# A nanobody against a folate-pathway kinase: design review

The site on this target poses a mixed chemical problem. One helix offers greasy side chains with charged ones scattered between them, and beside it runs a loop whose backbone is free to hydrogen bond. A binder has to cover the grease, answer the charges and line up with that loop all at once. The target is 2-amino-4-hydroxy-6-hydroxymethyldihydropteridine diphosphokinase from Gammaproteobacteria, an enzyme of folate synthesis, and the binder is a nanobody.

Nothing here was measured: the structures are computed, and each verdict on binding reflects how a structure prediction model scored that variant's interface.

Target sequence: MTRAYIGIGSNIDKRFHIIKVLEELAQEFEQLQVSPVYQTAAEGFNGEDFYNLVVGLETALSPFEMYSRLREIEASHLRIRMSQNQFISRTLDLDQLMYADRIIAGQHVVLPSPDIVEYAFVLKPLFDIVPDLIHPGLNKSIAQLWQEFDKTELQLQRVELQAT

Starting nanobody: QVQLVESGGGLVQAGGSLRLSCAASGFTGAILRMAWYRQAPGKEREWVAAIYVSTGVKRYADSVKGRFTISRDNAKNTVYLQMNSLKPEDTAVYYCNVLFLDTGGWLTDYWGQGTQVTVSA

A model of the two together, with the target as the first chain:
């Protein structure tokens, strides 16, 4: 079993797709840790902002098998409109962020993901769950990366998944 | 201590009805989804129905659509399964399942002990 971190994004039926994918991940993988969810002020297609979060999990899949599996899960969340052969490809985005301390520069798999240091909606949730984790390429903790991140135009608002 | 307690199982003739209940207690975070699964002798556990708490969305396996209804008491953490037009192939142990996110961010599926449903021809 190997520890991996997955970025999750959704901008259509966001709570449903996020809860559904958390259910699917919990059925397939172990030791799931879910970050807080953040809303970004973005110009979404339908005027809705994105929700973003990060999940840590234990996997027996290799990084390439993980890539394939995440694409399958995304596809199952798409809605295909039969009248125009259109589908909403943005209902769910799943991205591999880190896979243990592996460094991979492949065509389909790039680990650690460059998004970790480029986007607050990736880095902040990752910091929330694993501040002491070392980014193997930069040899800095996630907490150090967050401290160094340019926050002058930060547009993240924490949102709650509904409690019962 | 997290606890799931199923009740309402029993013996019923084909065409009959039963109502299952599952009382959830000891959950100190967010219940994201409540569900029913079933397992017939010699078969793998299969999903039956789910209710997604924050959205109210209900989902059903094709084999039970139109016959079974999942519902939840909003004031309690109790989920129900109304089973109508029961068939012998519905005979199984029925399990309550809860997808729970604790305050530390840990996501876990919890399972009840199960309740037997037997549908005689």
């Amino acid at each position: 079993m190997t520890r991996a971190y997955i970025g999750i994004g959704s901008n259509i039926d966001k709570r449903f797709h996020i809860i559904k994918v958390l259910e699917e991940l919990a059925q397939e993988f172990e030791q799931l840790q879910v970050s807080p969810v953040y809303q970004t002020a973005a110009e979404g297609f339908n005027g809705e902002d994105f929700y973003n979060l990060v999940v840590g999990l234990e996997t027996a899949l290799s990084p390439f098998e993980m890539y394939s599996r995440l694409r399958e899960i995304e596809a199952s969340h798409l809605r295909i409109r039969m009248s125009q052969n259109q589908f909403i490809s943005r209902t769910l985005d799943l991205d591999q962020l880190m896979y243990a301390d592996r460094i991979i520069a492949g065509q389909h798999v790039v680990l650690p993901s460059p998004d970790i240091v480029e986007y607050a909606f990736v880095l902040k949730p990752l910091f929330d769950i694993v501040p002491d984790l070392i980014h193997p390429g930069l040899n800095k903790s996630i907490a150090q990366l967050w401290q160094e991140f340019d926050k002058t135009e930060l547009q993240l608002q924490r949102v709650e998944l509904q409690a019962t | 201590q997290v606890q799931l307690v199923e009740s309402g199982g029993g013996l019923v003739q084909a065409g009959g009805s039963l109502r299952l209940s599952c009382a959830a207690s000891g959950f100190t975070g967010a219940i994201l989804r409540m569900a029913w699964y079933r397992q017939a002798p010699g078969k793998e556990r299969e999903w039956v129905a789910a209710i997604y708490v924050s959205t109210g969305v209900k989902r059903y396996a094709d084999s039970v659509k139109g016959r079974f209804t999942i519902s939840r008491d909003n004031a309690k953490n109790t989920v129900y399964l109304q089973m109508n037009s029961l068939k012998p192939e519905d005979t199984a142990v029925y399990y309550c399942n809860v997808l729970f996110l604790d305050t530390g961010g840990w996501l876990t599926d919890y399972w009840g002990q199960g309740t037997q449903v037997t549908v005689s021809a």

## The starting interface

On the target, the helix presents Phe16, Ile19, Leu22 and Ala26, with Arg15, Lys20, Glu23 and Gln27 among them. The neighboring loop runs from Gln31 to Val34, and Gln162 lies near the C-terminal end.

In the binder, CDR1 supplies Arg33, which forms a salt bridge with target Glu23. CDR2 lays Tyr52 across Phe16, Ile19, Lys20 and Glu23. CDR3 covers the target loop with Trp106 and Leu107, and the backbones of Gly105 and Leu107 hydrogen bond with those of Val34 and Leu32. Each design below is compared with the parent, meaning the best design up to that point.

## CDR3 along the target loop

Gly105→Tyr + Leu107→Val was predicted to render the binder far less sticky toward the target, so the parent stayed. Both backbone hydrogen bonds to the target loop survived. Val107 still touched Leu32 and Val34 but no longer reached Leu22, and the binder's Leu101 lost Val34. A bulky Tyr in place of Gly may have crowded this close contact, though the pair can't be separated.

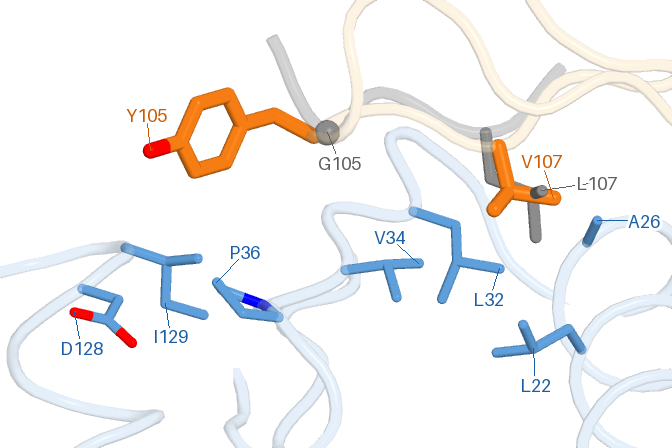
Close-up of Gly105→Tyr + Leu107→Val near target Leu22, Leu32 and Val34, with the old side chains in gray, the new ones in orange and the target's residues in blue. These views use one predicted model apiece and draw its polar contacts as dashes; the discussion ignores those that don't recur across predictions.

With Thr108→Arg + Asp109→His in place, the binder was predicted to outbind the parent, and this design became the new parent. Residue 108 had no steady target contact before or after. Asp109 had only grazed Gln27, whereas His109 packed against Ala26 and Gln27 and its side chain hydrogen bonded to the backbone of Glu23. Removing a negative charge from the neighborhood of Glu23 probably helped as well.

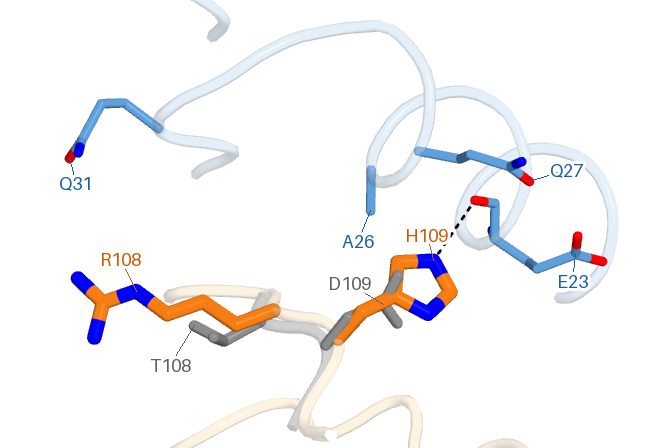
Close-up of Thr108→Arg + Asp109→His beside target Glu23, Ala26 and Gln27.

## CDR1 and the residues around it

The next design tried Leu32→Gly + Val57→Gly; binding to the target dropped sharply, per model, and the parent was kept. Leu32, in CDR1, had rested against target Gln162, and Val57, in CDR2, against Met82. Neither glycine held a steady contact. The likely reason is simple: glycine has no side chain with which to cover the target.

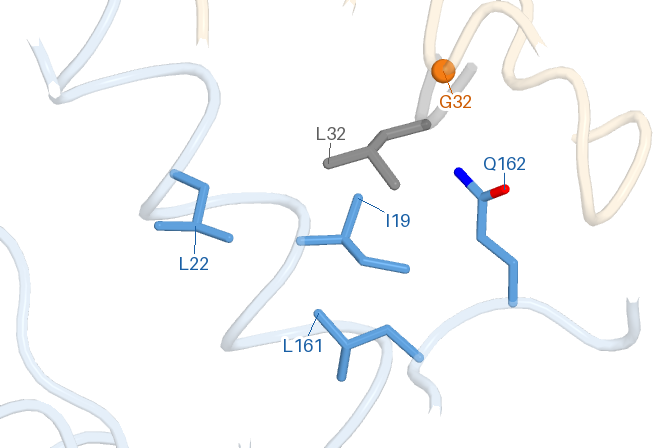
Close-up of Leu32→Gly, with target Ile19, Leu22, Leu161 and Gln162.

The predicted affinity of the Ala30→Ser + His109→Asp variant, set against the parent, came out behind, and the edits were dropped. Ser30 kept the contact with target Gln162 that Ala30 had made. Asp109 lost the hydrogen bond to the backbone of Glu23 and only skimmed Ala26 and Gln27. An acidic side chain so near Glu23 is a plausible cause, although Ser30 was not tested by itself.

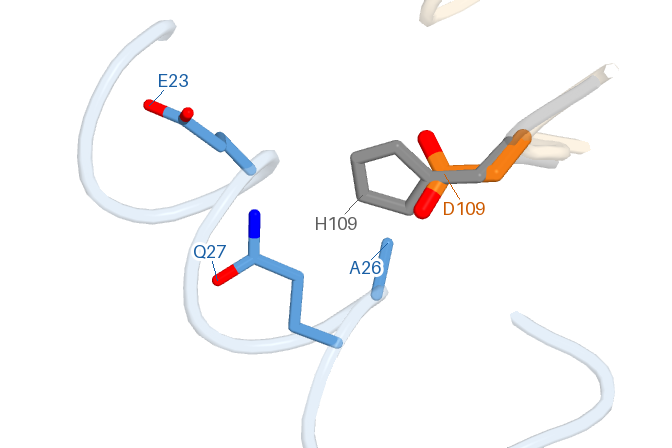
Close-up of His109→Asp, with target Glu23, Ala26 and Gln27.

Leu32→Phe + Arg33→Lys in the binder: likely a much poorer binder than the parent, which therefore stood. Lys33 preserved the salt bridge with Glu23, and Phe32 gained contacts with Ile19, Leu22 and Leu161. Meanwhile Tyr52 moved off Ile19, and His109 lost its hydrogen bond to the backbone of Glu23. The larger Phe may have pushed these neighbors aside, so its own new contacts did not pay off.

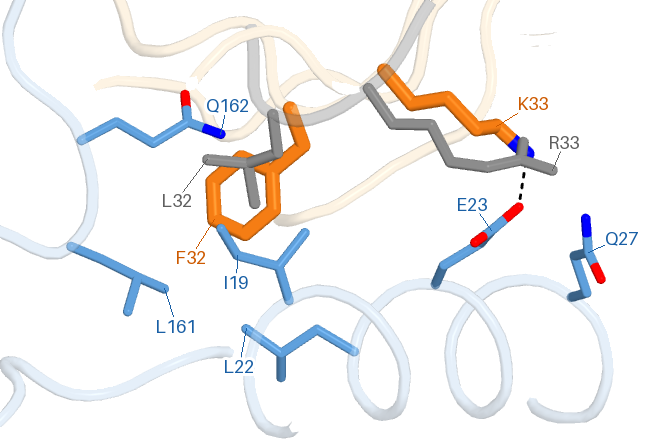
Close-up of Leu32→Phe + Arg33→Lys, with target Ile19, Leu22, Glu23 and Leu161.

## The CDR3 tip and the CDR2 rim

In silico, Trp106→Ile + Leu107→Ala should greatly lower affinity for the target, and neither edit was carried forward. In the parent, Trp106 covered Gln31, Leu32 and Gln33, while Leu107 sat on Leu22, Ala26, Leu32 and Val34. The variant's placement was too uncertain for its contacts to be read. Both edits cut apolar surface, which may be the cause, but this design can't say which one mattered.

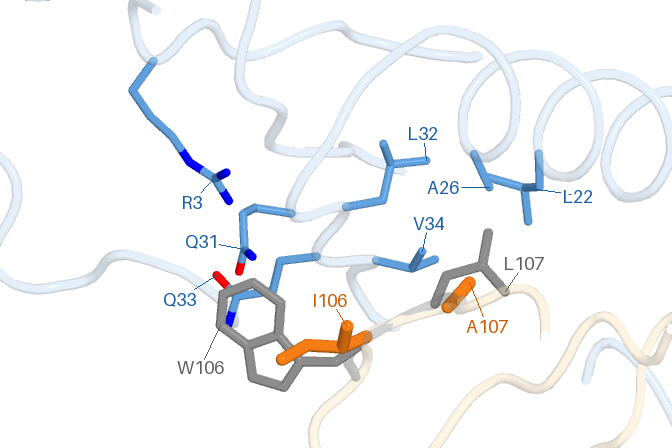
Close-up of Trp106→Ile + Leu107→Ala, laid onto the earlier design's pose, with target Leu22, Gln31, Leu32, Gln33 and Val34.

Thr55→Val + Val57→Ile was predicted to render the binder stickier toward the target, and the design became the parent. Thr55 had made only glancing contact with Arg15 and Met82, while Val55 packed on Arg15 and Phe16. Residue 57 shifted from Met82 to Phe16. More apolar surface beside Phe16 is a reasonable explanation, shared between the two edits.

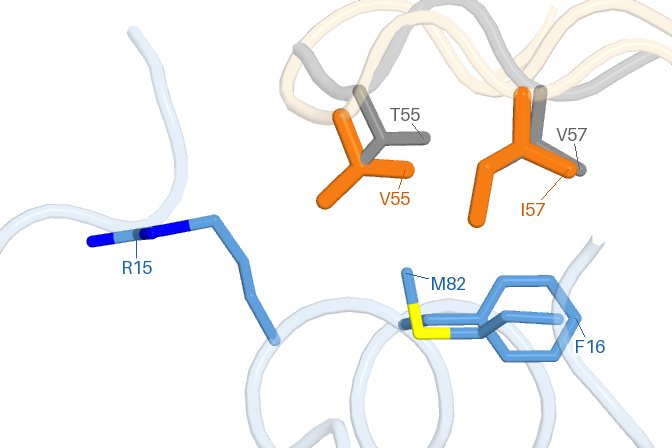
Close-up of Thr55→Val + Val57→Ile around target Arg15, Phe16 and Met82.

## From the CDR1 edge to the helix

With Gly29→Asn in place, the binder was predicted to underperform the parent, which was retained. Residue 29 sits at the margin: Gly29 grazed target Thr164, and Asn29 grazed Gln162. The losses appeared elsewhere, where Leu107 let go of Ala26 and Val34 and His109 lost its hydrogen bond to the backbone of Glu23. The contacts don't show how an edit at the edge led to this.

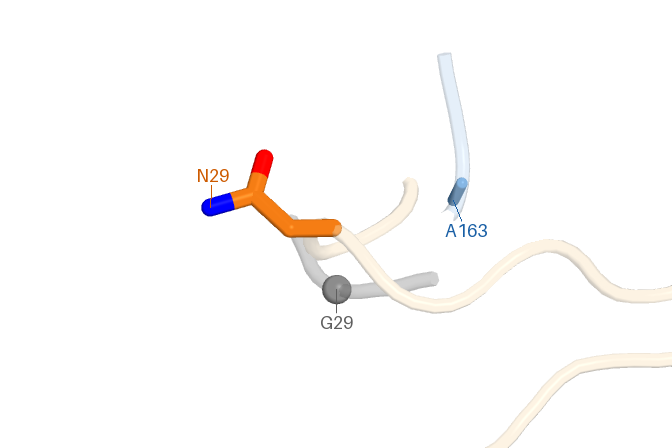
Close-up of Gly29→Asn near target Ala163, with the old binder laid onto the new pose.

The next design tried Leu107→Ala alone; binding to the target rose, per model, and Ala107 joined the parent. Ala107 kept the backbone hydrogen bond with Leu32 and some packing on it, but gave up Leu22, Ala26 and Val34. The binder's Leu99 then packed on Leu22. Perhaps the smaller side chain made room for Leu99, though the contact list alone would not have forecast a gain.

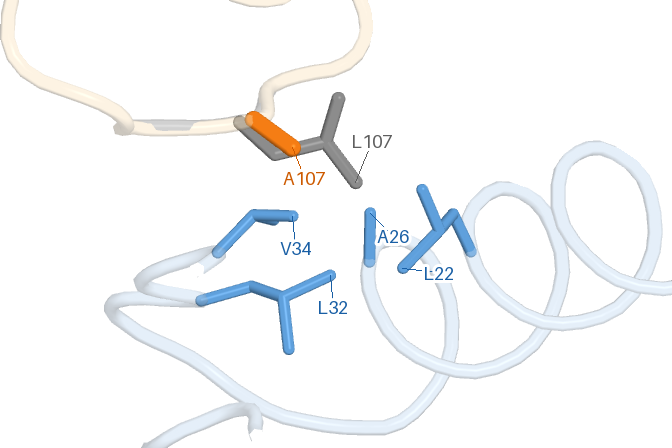
Close-up of Leu107→Ala, with target Leu22, Ala26, Leu32 and Val34.

The predicted affinity of the Tyr52→Trp + Leu99→Val variant, set against the parent, came out far behind, leaving the parent unchanged. Tyr52 had spanned Phe16, Ile19 and Lys20, and Leu99 had packed on Leu22 and Glu23. Neither replacement could be placed with confidence. The larger Trp may not fit where Tyr did, but that is a guess, and the shorter Val99 could share the blame.

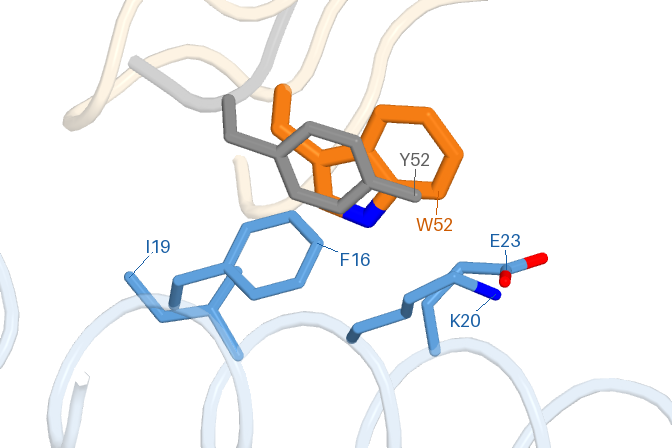
Close-up of Tyr52→Trp, with target Phe16, Ile19, Lys20 and Glu23.

## CDR2 and Trp106 at opposite edges

Ser54→Glu + Ile57→Val in the binder: likely on par with the parent, which was kept. Ser54 had hydrogen bonded to the backbone of Leu161 and packed on Gln162. Glu54 stayed on Gln162 and hydrogen bonded to the backbone of Ala163 instead. Val57 held both Phe16 and Met82, as Ile57 had. One set of contacts seems to have replaced another of similar worth.

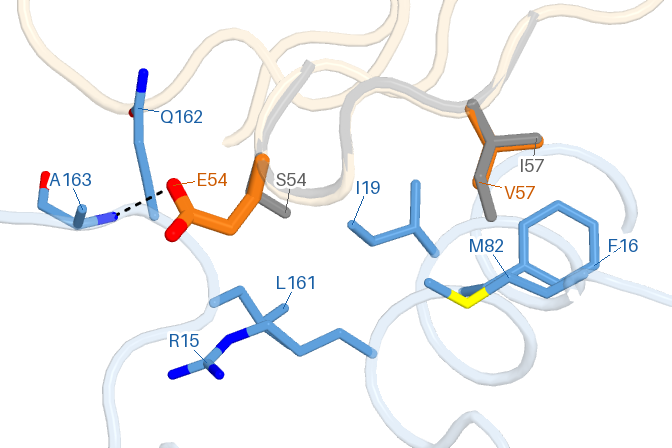
Close-up of Ser54→Glu + Ile57→Val, with target Phe16, Met82, Leu161, Gln162 and Ala163.

In silico, Trp106→Arg should lower affinity for the target, and the parent remained. Arg106 only brushed Leu32 and Gln33, where Trp106 had covered Gln31 too. Two new hydrogen bonds, from the backbone of Ile31 to Gln162 and from that of Gly104 to Gln33, did not make up for it. A charged, flexible chain is probably a poor stand-in for a broad aromatic one here.

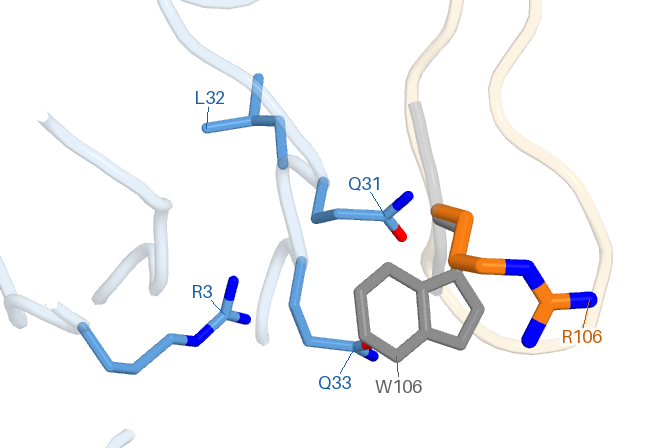
Close-up of Trp106→Arg, with target Gln31, Leu32 and Gln33.

Trp106→Ile + His109→Met was predicted to render the binder less sticky toward the target, and it was set aside. Ile106 held only Gln33. Met109 still packed on Ala26 and Gln27 but could not replace the side-chain hydrogen bond to the backbone of Glu23. Lost aromatic surface and lost polarity may both have contributed.

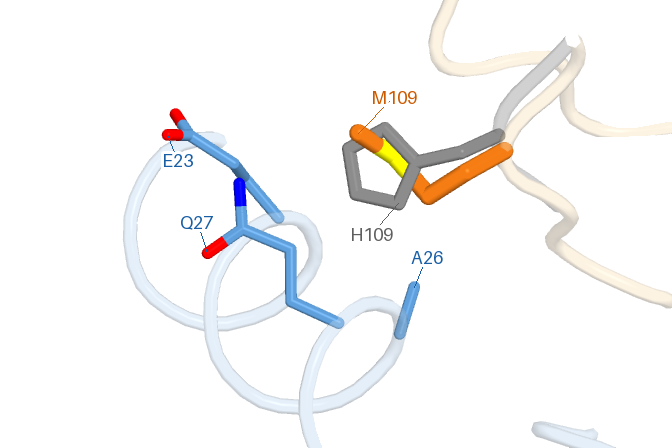
Close-up of His109→Met, with target Glu23, Ala26 and Gln27.

With Ser54→Phe + Trp106→Phe in place, the binder was predicted to match the parent, which stayed. Phe106 kept all three loop contacts: Gln31, Leu32 and Gln33. Phe54 remained on Gln162 but lost the hydrogen bond to the backbone of Leu161, and Ala107 no longer packed on Leu32. An aromatic ring at 106 appears to be enough, unless one edit masked the other.

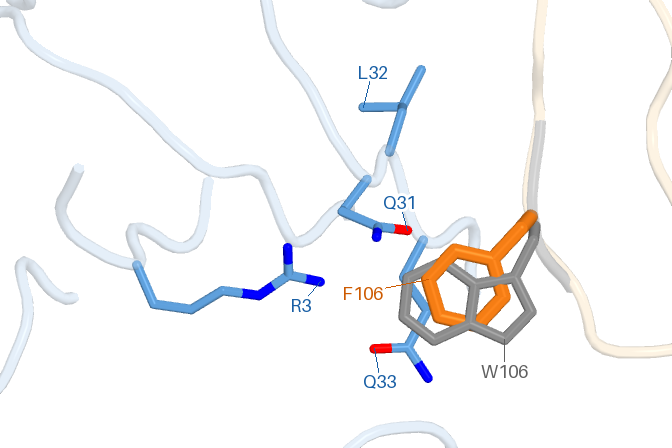
Close-up of Trp106→Phe, with target Gln31, Leu32 and Gln33.

## Leu99 over the helix

The next design tried Ala30→His + Leu99→Ala; binding to the target dropped sharply, per model, and the parent held. His30 added a hydrogen bond to Gln162 while still packing on it. Ala99 kept Glu23 but lost Leu22. The lost apolar contact is the likelier cause, though His30 may have carried a cost that the contacts don't reveal.

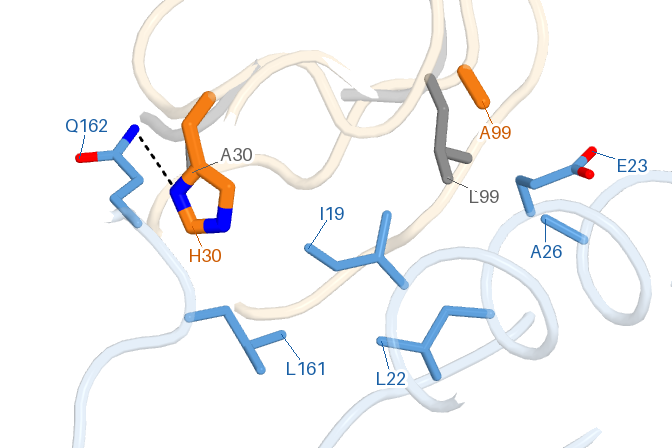
Close-up of Ala30→His + Leu99→Ala, with target Leu22, Glu23 and Gln162.

The predicted affinity of the Val55→Thr + Leu99→Ala variant, set against the parent, came out behind, so neither edit was kept. Ala99 again lost Leu22. Thr55 touched both Arg15 and Phe16, so its contacts don't look worse than Val55's. The shortened side chain at 99 is the simpler explanation, but not an isolated one.

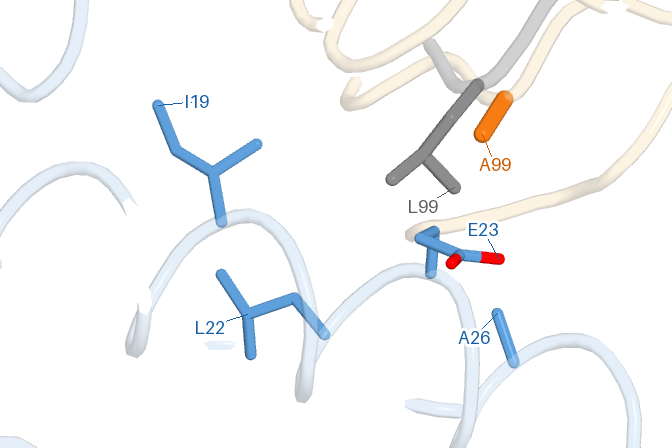
Close-up of Leu99→Ala, with target Ile19, Leu22, Glu23 and Ala26.

## The best design

The best design overall is the parent that carries Thr108→Arg + Asp109→His + Thr55→Val + Val57→Ile + Leu107→Ala. It is predicted to bind far better than the starting nanobody, with a confidently modelled interface.

Final nanobody: QVQLVESGGGLVQAGGSLRLSCAASGFTGAILRMAWYRQAPGKEREWVAAIYVSVGIKRYADSVKGRFTISRDNAKNTVYLQMNSLKPEDTAVYYCNVLFLDTGGWARHYWGQGTQVTVSA

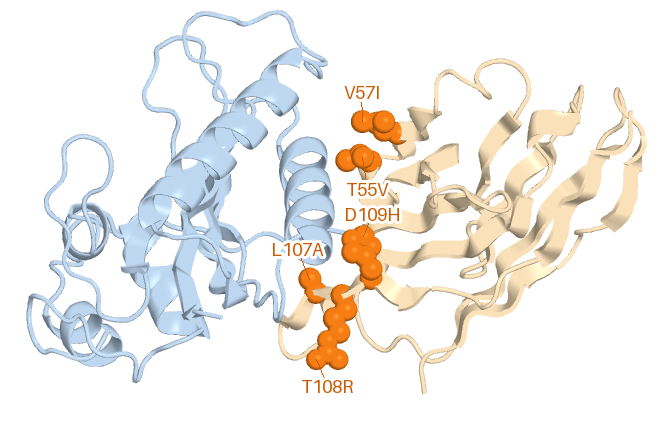
The whole final complex, with the target in pale blue, the binder in pale orange and the side chains that differ from the start as orange spheres.

## What this target wants from a binder

The predictions favor apolar cover over the helix, polar partners for Glu23 and an aromatic side chain on the loop. Position 99 should stay Leu, reaching Leu22; every shorter replacement fell behind, though always alongside another edit. Tyr52 spans Phe16, Ile19 and Lys20, and the one design with Trp there did badly. Apolar side chains at 55 and 57 suit the Phe16 area, with Val and Ile looking interchangeable at 57.

Near Glu23, a positive charge at 33 is a sensible choice, and His at 109 did better than Asp or Met in every pairing tried. At 106, keep a large aromatic: Trp and Phe both held the loop, while Arg alone was worse and Ile fell behind in both of its pairings. At 107, Ala was favored over Leu when tested alone, so filling every gap is not a goal in itself.

Position 54 tolerated Ser, Glu and Phe. What to avoid is acid at 109, glycine where a side chain should give cover, and extra bulk at 32 or 105, with the caution that those losses all came from paired edits.